# Editing a nanobody against an archaeal DUF2769 protein

A valine sits on a loop of our target, an archaeal DUF2769 domain-containing protein, with a nanobody's CDR2 gathered around it. Every structure and outcome here is a model's prediction, untested by experiment.

Target: MNKGLESKVPFIVENITRCMCPGCPVQTGSQCVNEKLGKLDEVMKNVSEGKAPKPEDVPGVYCSSGIAMCSDLDPSQVCICGSCAVWRDHNLVNGKPVYYFCQNGKAQ

Starting nanobody: QVQLQESGGGLVQAGGSLRLSCVASGRTGSDYISVWFRQAPGKERKFVAAIKDERTSYAESVKGRFTISRDNAKNTVHLQMNSLKPEDTAVYYCHSFFSRDEDDYWGKGTQVTVSS

Folding the sequences together gives this model.
């Protein structure tokens, strides 16, 4: 089993739908992210039909999946992870990193 | 106990202005991130603006029209809303949180209604 792929935050539909990253100012100015947002309805339809969601198709839940694949994010913007229910429910305030998972990696 | 109280909402004509305030009371320090969200009926709560220290961020739909600011001496965050449009109609919520603290509070919201 690939224990290195397990995450403190599960990459599951519940967390994808609750995630605030799609609206986060760190990434909403990214053309790369905007293209993924444009396809997100199709991705979620495939998931509802039984396909596992892939981190590369979801512009969010970086606390689960790690550093964003889009390279044009703007980390000078304010991170709003502290307002996120996923962040709160998994006590990420006490982990590492605490914010900016899209830049710093998944929650440990 | 920390409480957040929004004020400044109301009914305004399109093109008009409103200034929202969010006052923190209790044992709140000055080192917090403050965020304004808004929620139209039947819609998801959406990000409007955030401030951390001197850094500010805005939703694309409000850039150039809204300005967030903070008065640390009064523990108050403001949202200046200019050139208001009917689509800005929503309940506006103030939220604040600290990096390593349990203080994570939402205000009760203030209604903003923009008539055409």
């Amino acid at each position: 089993m690939n224990k290195g792929l397990e995450s403190k935050v599960p990459f599951i539909v519940e967390n994808i739908t609750r995630c605030m990253c799609p609206g986060c100012p760190v990434q909403t100015g990214s053309q790369c992210v905007n293209e993924k947002l444009g396809k997100l309805d199709e991705v979620m339809k495939n998931v509802s039909e039984g396909k596992a969601p892939k981190p590369e198709d979801v512009p969010g839940v970086y606390c689960s999946s790690g550093i964003a694949m889009c390279s044009d994010l703007d980390p000078s913007q304010v991170c709003i992870c502290g307002s996120c229910a996923v962040w709160r429910d998994h006590n990420l305030v006490n982990g590492k990193p605490v914010y900016y998972f899209c830049q710093n990696g998944k929650a440990q | 106990q920390v409480q957040l109280q929004e004020s400044g909402g109301g009914l305004v004509q399109a093109g008009g202005s409103l200034r929202l305030s969010c006052v923190a009371s209790g044992r709140t320090g000055s080192d917090y991130i403050s965020v304004w969200f808004r929620q139209a009926p039947g819609k998801e709560r959406k990000f409007v603006a955030a401030i951390k220290d001197e850094r500010t961020s805005y939703a694309e739909s409000v850039k150039g029209r809204f300005t967030i600011s903070r008065d640390n001496a009064k523990n108050t965050v403001h949202l200046q809303m200019n050139s208001l449009k009917p689509e800005d109609t929503a309940v506006y919520y103030c939220h604040s949180f600290f990096s390593r603290d349990e203080d994570d509070y939402w205000g009760k919201g203030t209604q903003v209604t923009v008539s055409s």

That valine is target V78. Numbering runs sequentially along each chain, without an antibody scheme. Edits are always to the binder.

## Y32F, S99Y and R100Y

Q: What happens to binding with Y32F, S99Y and R100Y?

A: It likely goes up, making this candidate the current lead. In CDR3, S99 only grazed the target. Its replacement hydrogen-bonds to the backbone of target C79 and C81 and nestles against G82, W87, V98 and Y99. Binder E102 gains a backbone hydrogen bond to target R88. Binder positions 32 and 100 make little or no contact, though no edit is isolated.

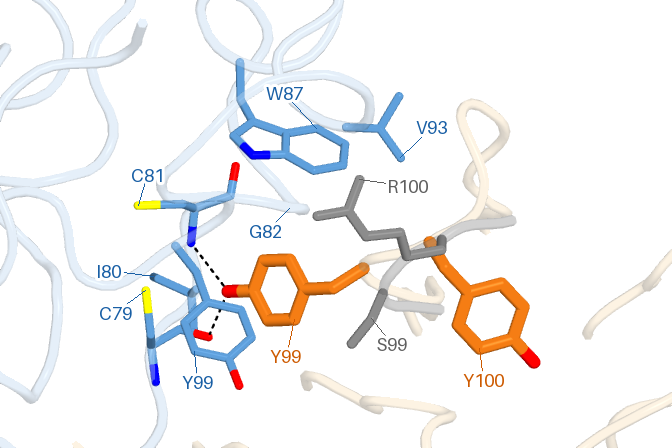
S99Y and R100Y near target C79, C81 and W87, with old side chains gray, new ones orange and target residues blue. In every panel, a dashed line is a polar contact in that particular model; a bond that most other predictions lack is treated as absent in the text.

## S57Y and E102R

Q: S57Y with E102R: good idea or bad idea for binding?

A: Bad idea; predicted binding drops sharply, and no reliable pose emerges. In CDR2, S57 hydrogen-bonds to target Q77 and the V78 backbone, where tyrosine may not fit. E102R also puts positive charge near target R88, so either edit could be responsible.

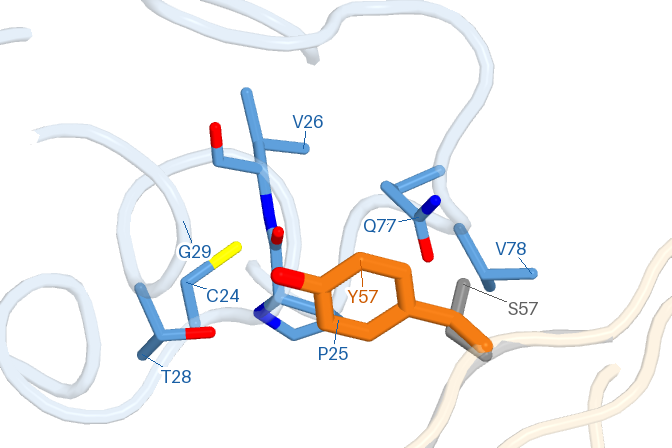
S57Y superimposed near target P25, Q77 and V78.

## H95F

Q: True or false: H95F binds less tightly than the current lead.

A: True, far less tightly in the prediction, with no dependable pose. H95 in CDR3 hydrogen-bonds to target S83. Phenylalanine keeps a ring but cannot form that bond, suggesting that polarity matters here.

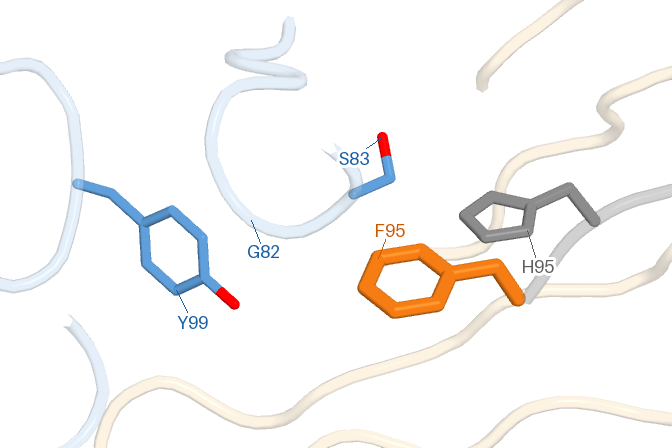
H95F beside target G82, S83 and Y99.

## F97I and Y99F

Q: How do F97I and Y99F alter the interaction?

A: The modelled interaction is greatly diminished, and the pose is uncertain. The binder gives up the ring lying against target G82 and S83, plus the hydroxyl that probably bonds to the target backbone. Their costs can't be separated.

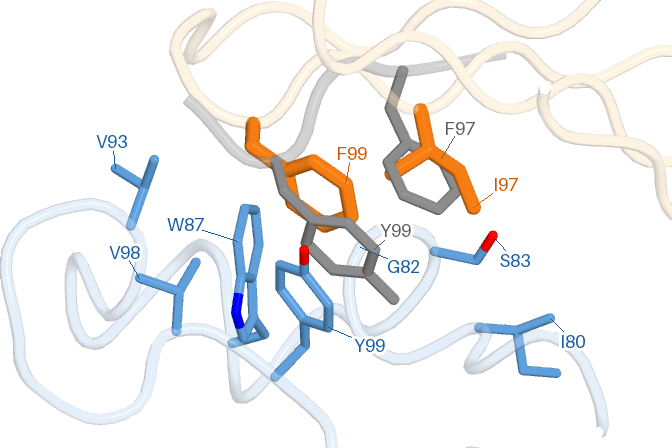
Y99F and F97I near target G82, S83 and W87.

## F97A and D101S

Q: With F97A and D101S, does the binder become less sticky?

A: Yes, it is predicted to be less sticky, and it sits differently. Binder A97 meets target Y99 instead of G82 and S83, while position 101 loses its faint touch on target W87 and V93. Losing the ring plausibly unseats CDR3.

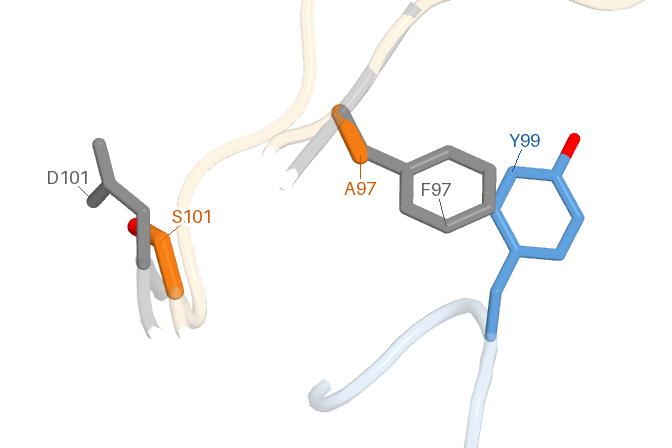
F97A and D101S near target Y99, with the binders superimposed.

## Y99E

Q: Does Y99E cost us anything in binding?

A: No, it gains predicted binding and becomes the current lead. Tyrosine's broad contacts give way to packing and a backbone hydrogen bond with target Y99. Binder F97 trades target S83 for Y99, and binder Y100 settles against target V98. The loop may sit better overall, even though position 99 touches less.

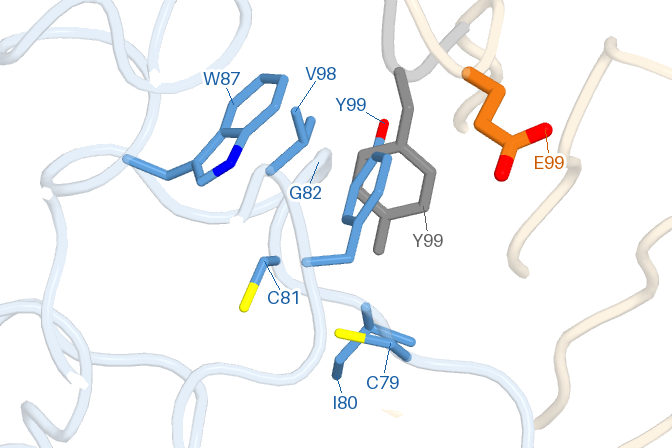
Y99E among target C79, C81, W87 and Y99.

## I33V, D53N and Y100R

Q: What happens to binding with I33V, D53N and Y100R?

A: It likely falls a long way. Position 33 in CDR1 still skims target V78, and position 53 in CDR2 has no lasting contact. Binder Y100's packing against target V98 disappears, making the arginine the main suspect, though an unproven one.

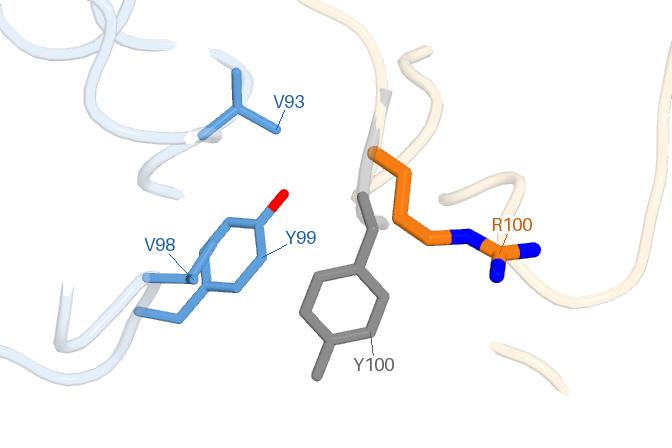
Y100R near target V93, V98 and Y99.

## R55N and F97Q

Q: R55N plus F97Q: good idea or bad?

A: Bad idea; computed binding drops and the pose shifts. In CDR2, R55 lies along target S76 to V78 and hydrogen-bonds to target Y100. The shorter asparagine keeps V78 and bonds to the S76 backbone instead. Binder Q97 only brushes target Y99, where phenylalanine packed. Both edits may contribute.

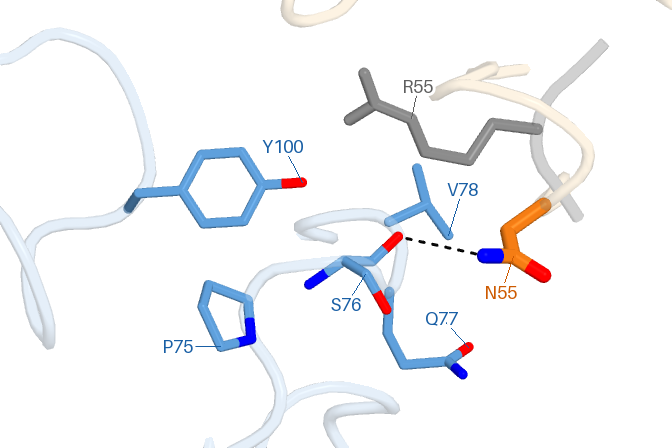
R55N beside target S76, V78 and Y100.

## R55Y, S57L and E99L

Q: True or false: R55Y, S57L and E99L together loosen binding.

A: True, and by a large predicted margin. With no trustworthy pose, the new contacts are unknown. Leucine cannot replace serine's hydrogen-bonding hydroxyl at target Q77 and V78, but the other edits may hurt too.

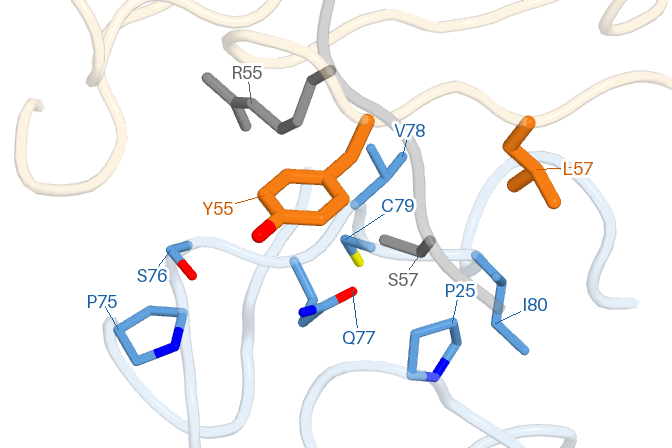
R55Y and S57L along target S76, Q77 and V78.

## F97N

Q: How does F97N alter the interaction?

A: The predicted interaction is much diminished. Asparagine still meets target Y99 but loses G82, and the binder repositions. This lone edit suggests that the spot needs a large, nonpolar side chain.

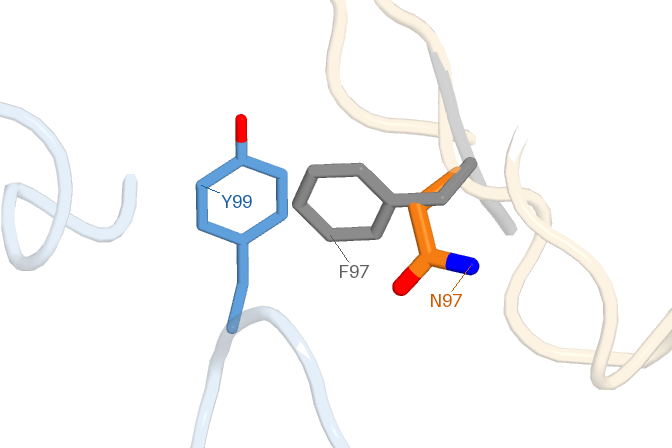
F97N beside target Y99, with the binders superimposed.

## S57R

Q: Does S57R make the binder less sticky?

A: Yes, far less by prediction, and no convincing pose remains. Serine tucks between target P25, Q77 and V78, where a long, charged arginine probably has no room.

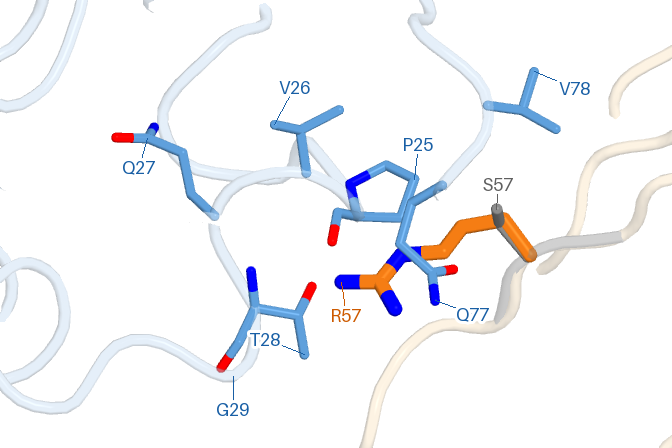
S57R superimposed near target P25, Q77 and V78.

## I33V and Y58L

Q: Do I33V and Y58L cost us any binding?

A: No cost; expected binding roughly holds, and the current lead stays. Binder V33 grazes target V78 as isoleucine did. In CDR2, position 58 loses its light touch on target P25 and T28, and S57 stops packing against target Q77. These contacts appear peripheral.

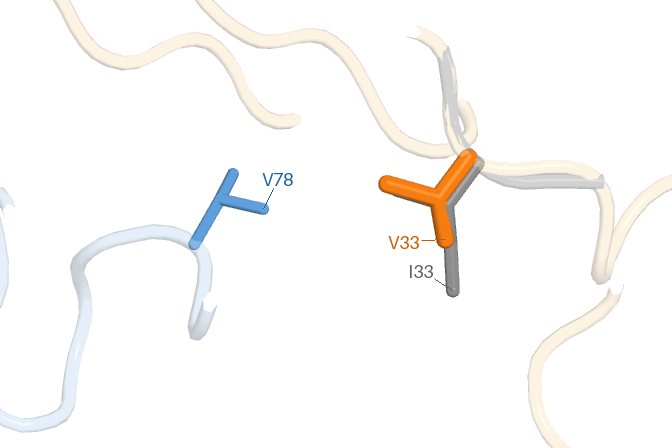
I33V beside target V78.

## E99V

Q: What happens to binding in the E99V candidate?

A: It likely goes down steeply. Valine keeps both the backbone hydrogen bond and the packing with target Y99, so the contacts don't explain it. Glutamate's charge or its effect on loop shape may matter.

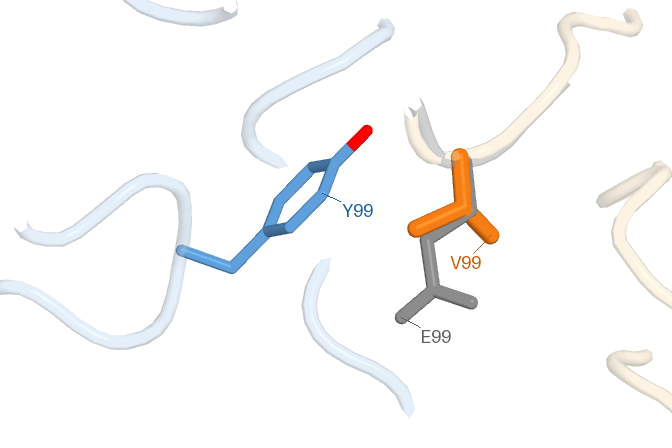
E99V beside target Y99.

## F32L and E102G

Q: F32L with E102G: good idea or bad?

A: Good idea; predicted affinity rises, and this becomes the current lead. Position 32 in CDR1 stays off the interface. Glycine keeps the backbone hydrogen bond to target R88, which needs no side chain. Binder V35 gains packing against target I80, while binder Y100 loses target V98. Glycine may ease the loop's turn, but neither edit is tested alone.

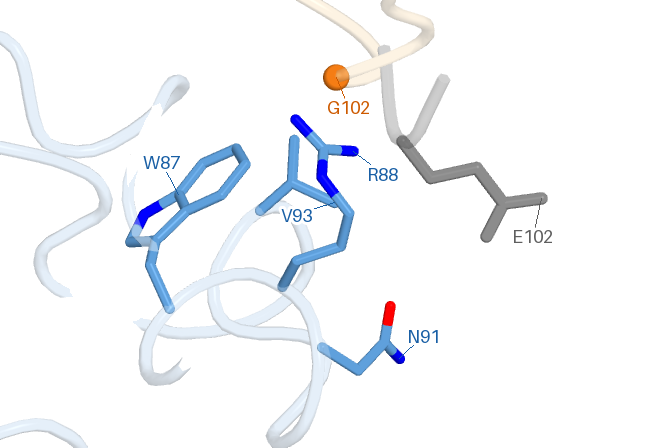
E102G near target W87, R88 and V93.

## F97A and G102R

Q: True or false: the F97A, G102R candidate binds less tightly than the current lead.

A: True; modelled binding is far weaker, with no settled pose. Alanine removes the ring against target G82 and Y99, echoing earlier losses at this position, and the new arginine may repel target R88.

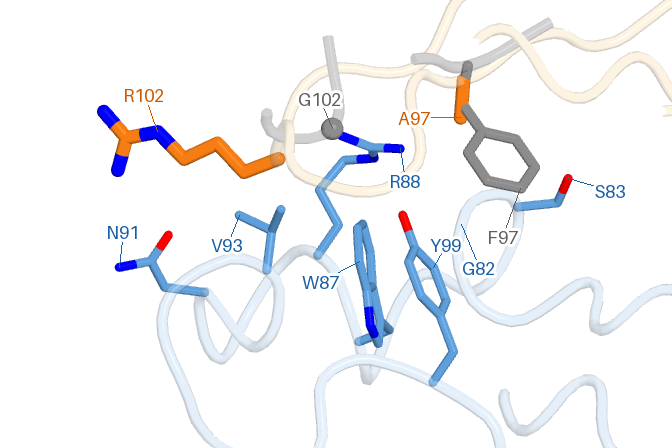
F97A and G102R superimposed near target G82, R88 and Y99.

## Y100D, G102A and D104S

Q: How do Y100D, G102A and D104S alter the interaction?

A: It is predicted to weaken greatly. At target R88, binder position 102 loses its backbone hydrogen bond, and position 104 swaps a salt bridge for a hydrogen bond. Binder V35 leaves target I80, while position 100 stays marginal. A looser hold on R88 is a plausible cause.

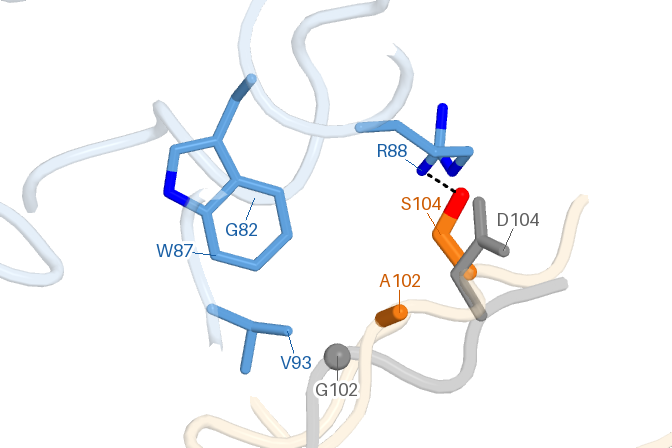
G102A and D104S near target W87, R88 and V93.

## E99R, Y100R and G102E

Q: With E99R, Y100R and G102E, is the binder less sticky?

A: Yes, it is expected to be much less sticky. Binder R99 keeps the backbone bond to target Y99 but loses the packing, and R100 makes only glancing contact. The bond from position 102 to target R88 goes, as does binder V35's contact with target I80. Earlier leads tolerated E102, which casts suspicion on the arginines.

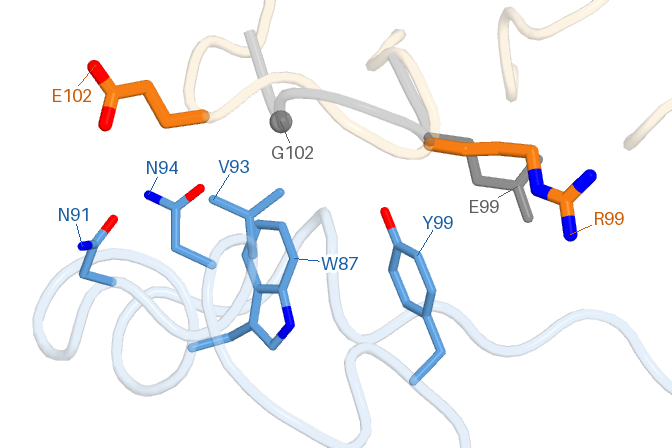
G102E and E99R near target N91, V93 and Y99.

## The final design

The best design carries Y32L, S99E, R100Y and E102G relative to the start. It is predicted to bind far better, with a confidently modelled interface.

Final nanobody: QVQLQESGGGLVQAGGSLRLSCVASGRTGSDLISVWFRQAPGKERKFVAAIKDERTSYAESVKGRFTISRDNAKNTVHLQMNSLKPEDTAVYYCHSFFEYDGDDYWGKGTQVTVSS

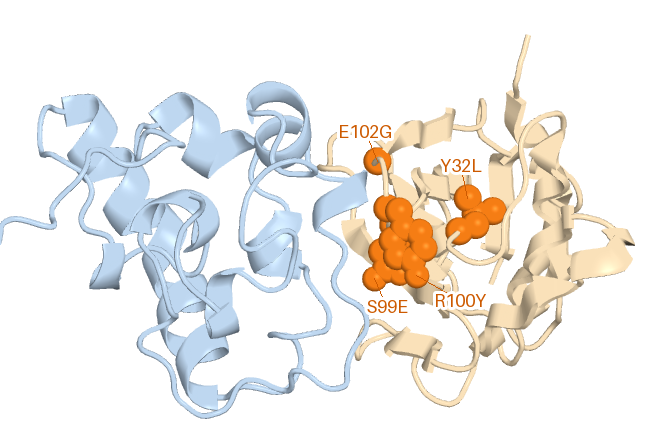
The whole complex, with the target pale blue, the binder pale orange and side chains that differ from the start as orange spheres.

## What this target wants

The predictions favor a CDR2 that hugs the loop around target V78, with a small hydrogen-bonding serine at binder position 57 and probably a long arginine at 55. Binder V35, F37 and F47, never edited, supply nonpolar cover for target I80, M20 and P25.

In CDR3, they favor a polar H95 for target S83, an aromatic F97 against target G82 and Y99, and glutamate at 99. Target R88 is best met by the backbone of binder G102 and the negative charge of D104. Tyrosine at binder position 100 also looks helpful, though only combined edits support it.

They argue against bulk at binder position 57, phenylalanine at 95, losing the ring at 97 and valine at 99. Less certainly, they discourage arginine at 99, 100 or 102, and giving up the salt bridge at 104.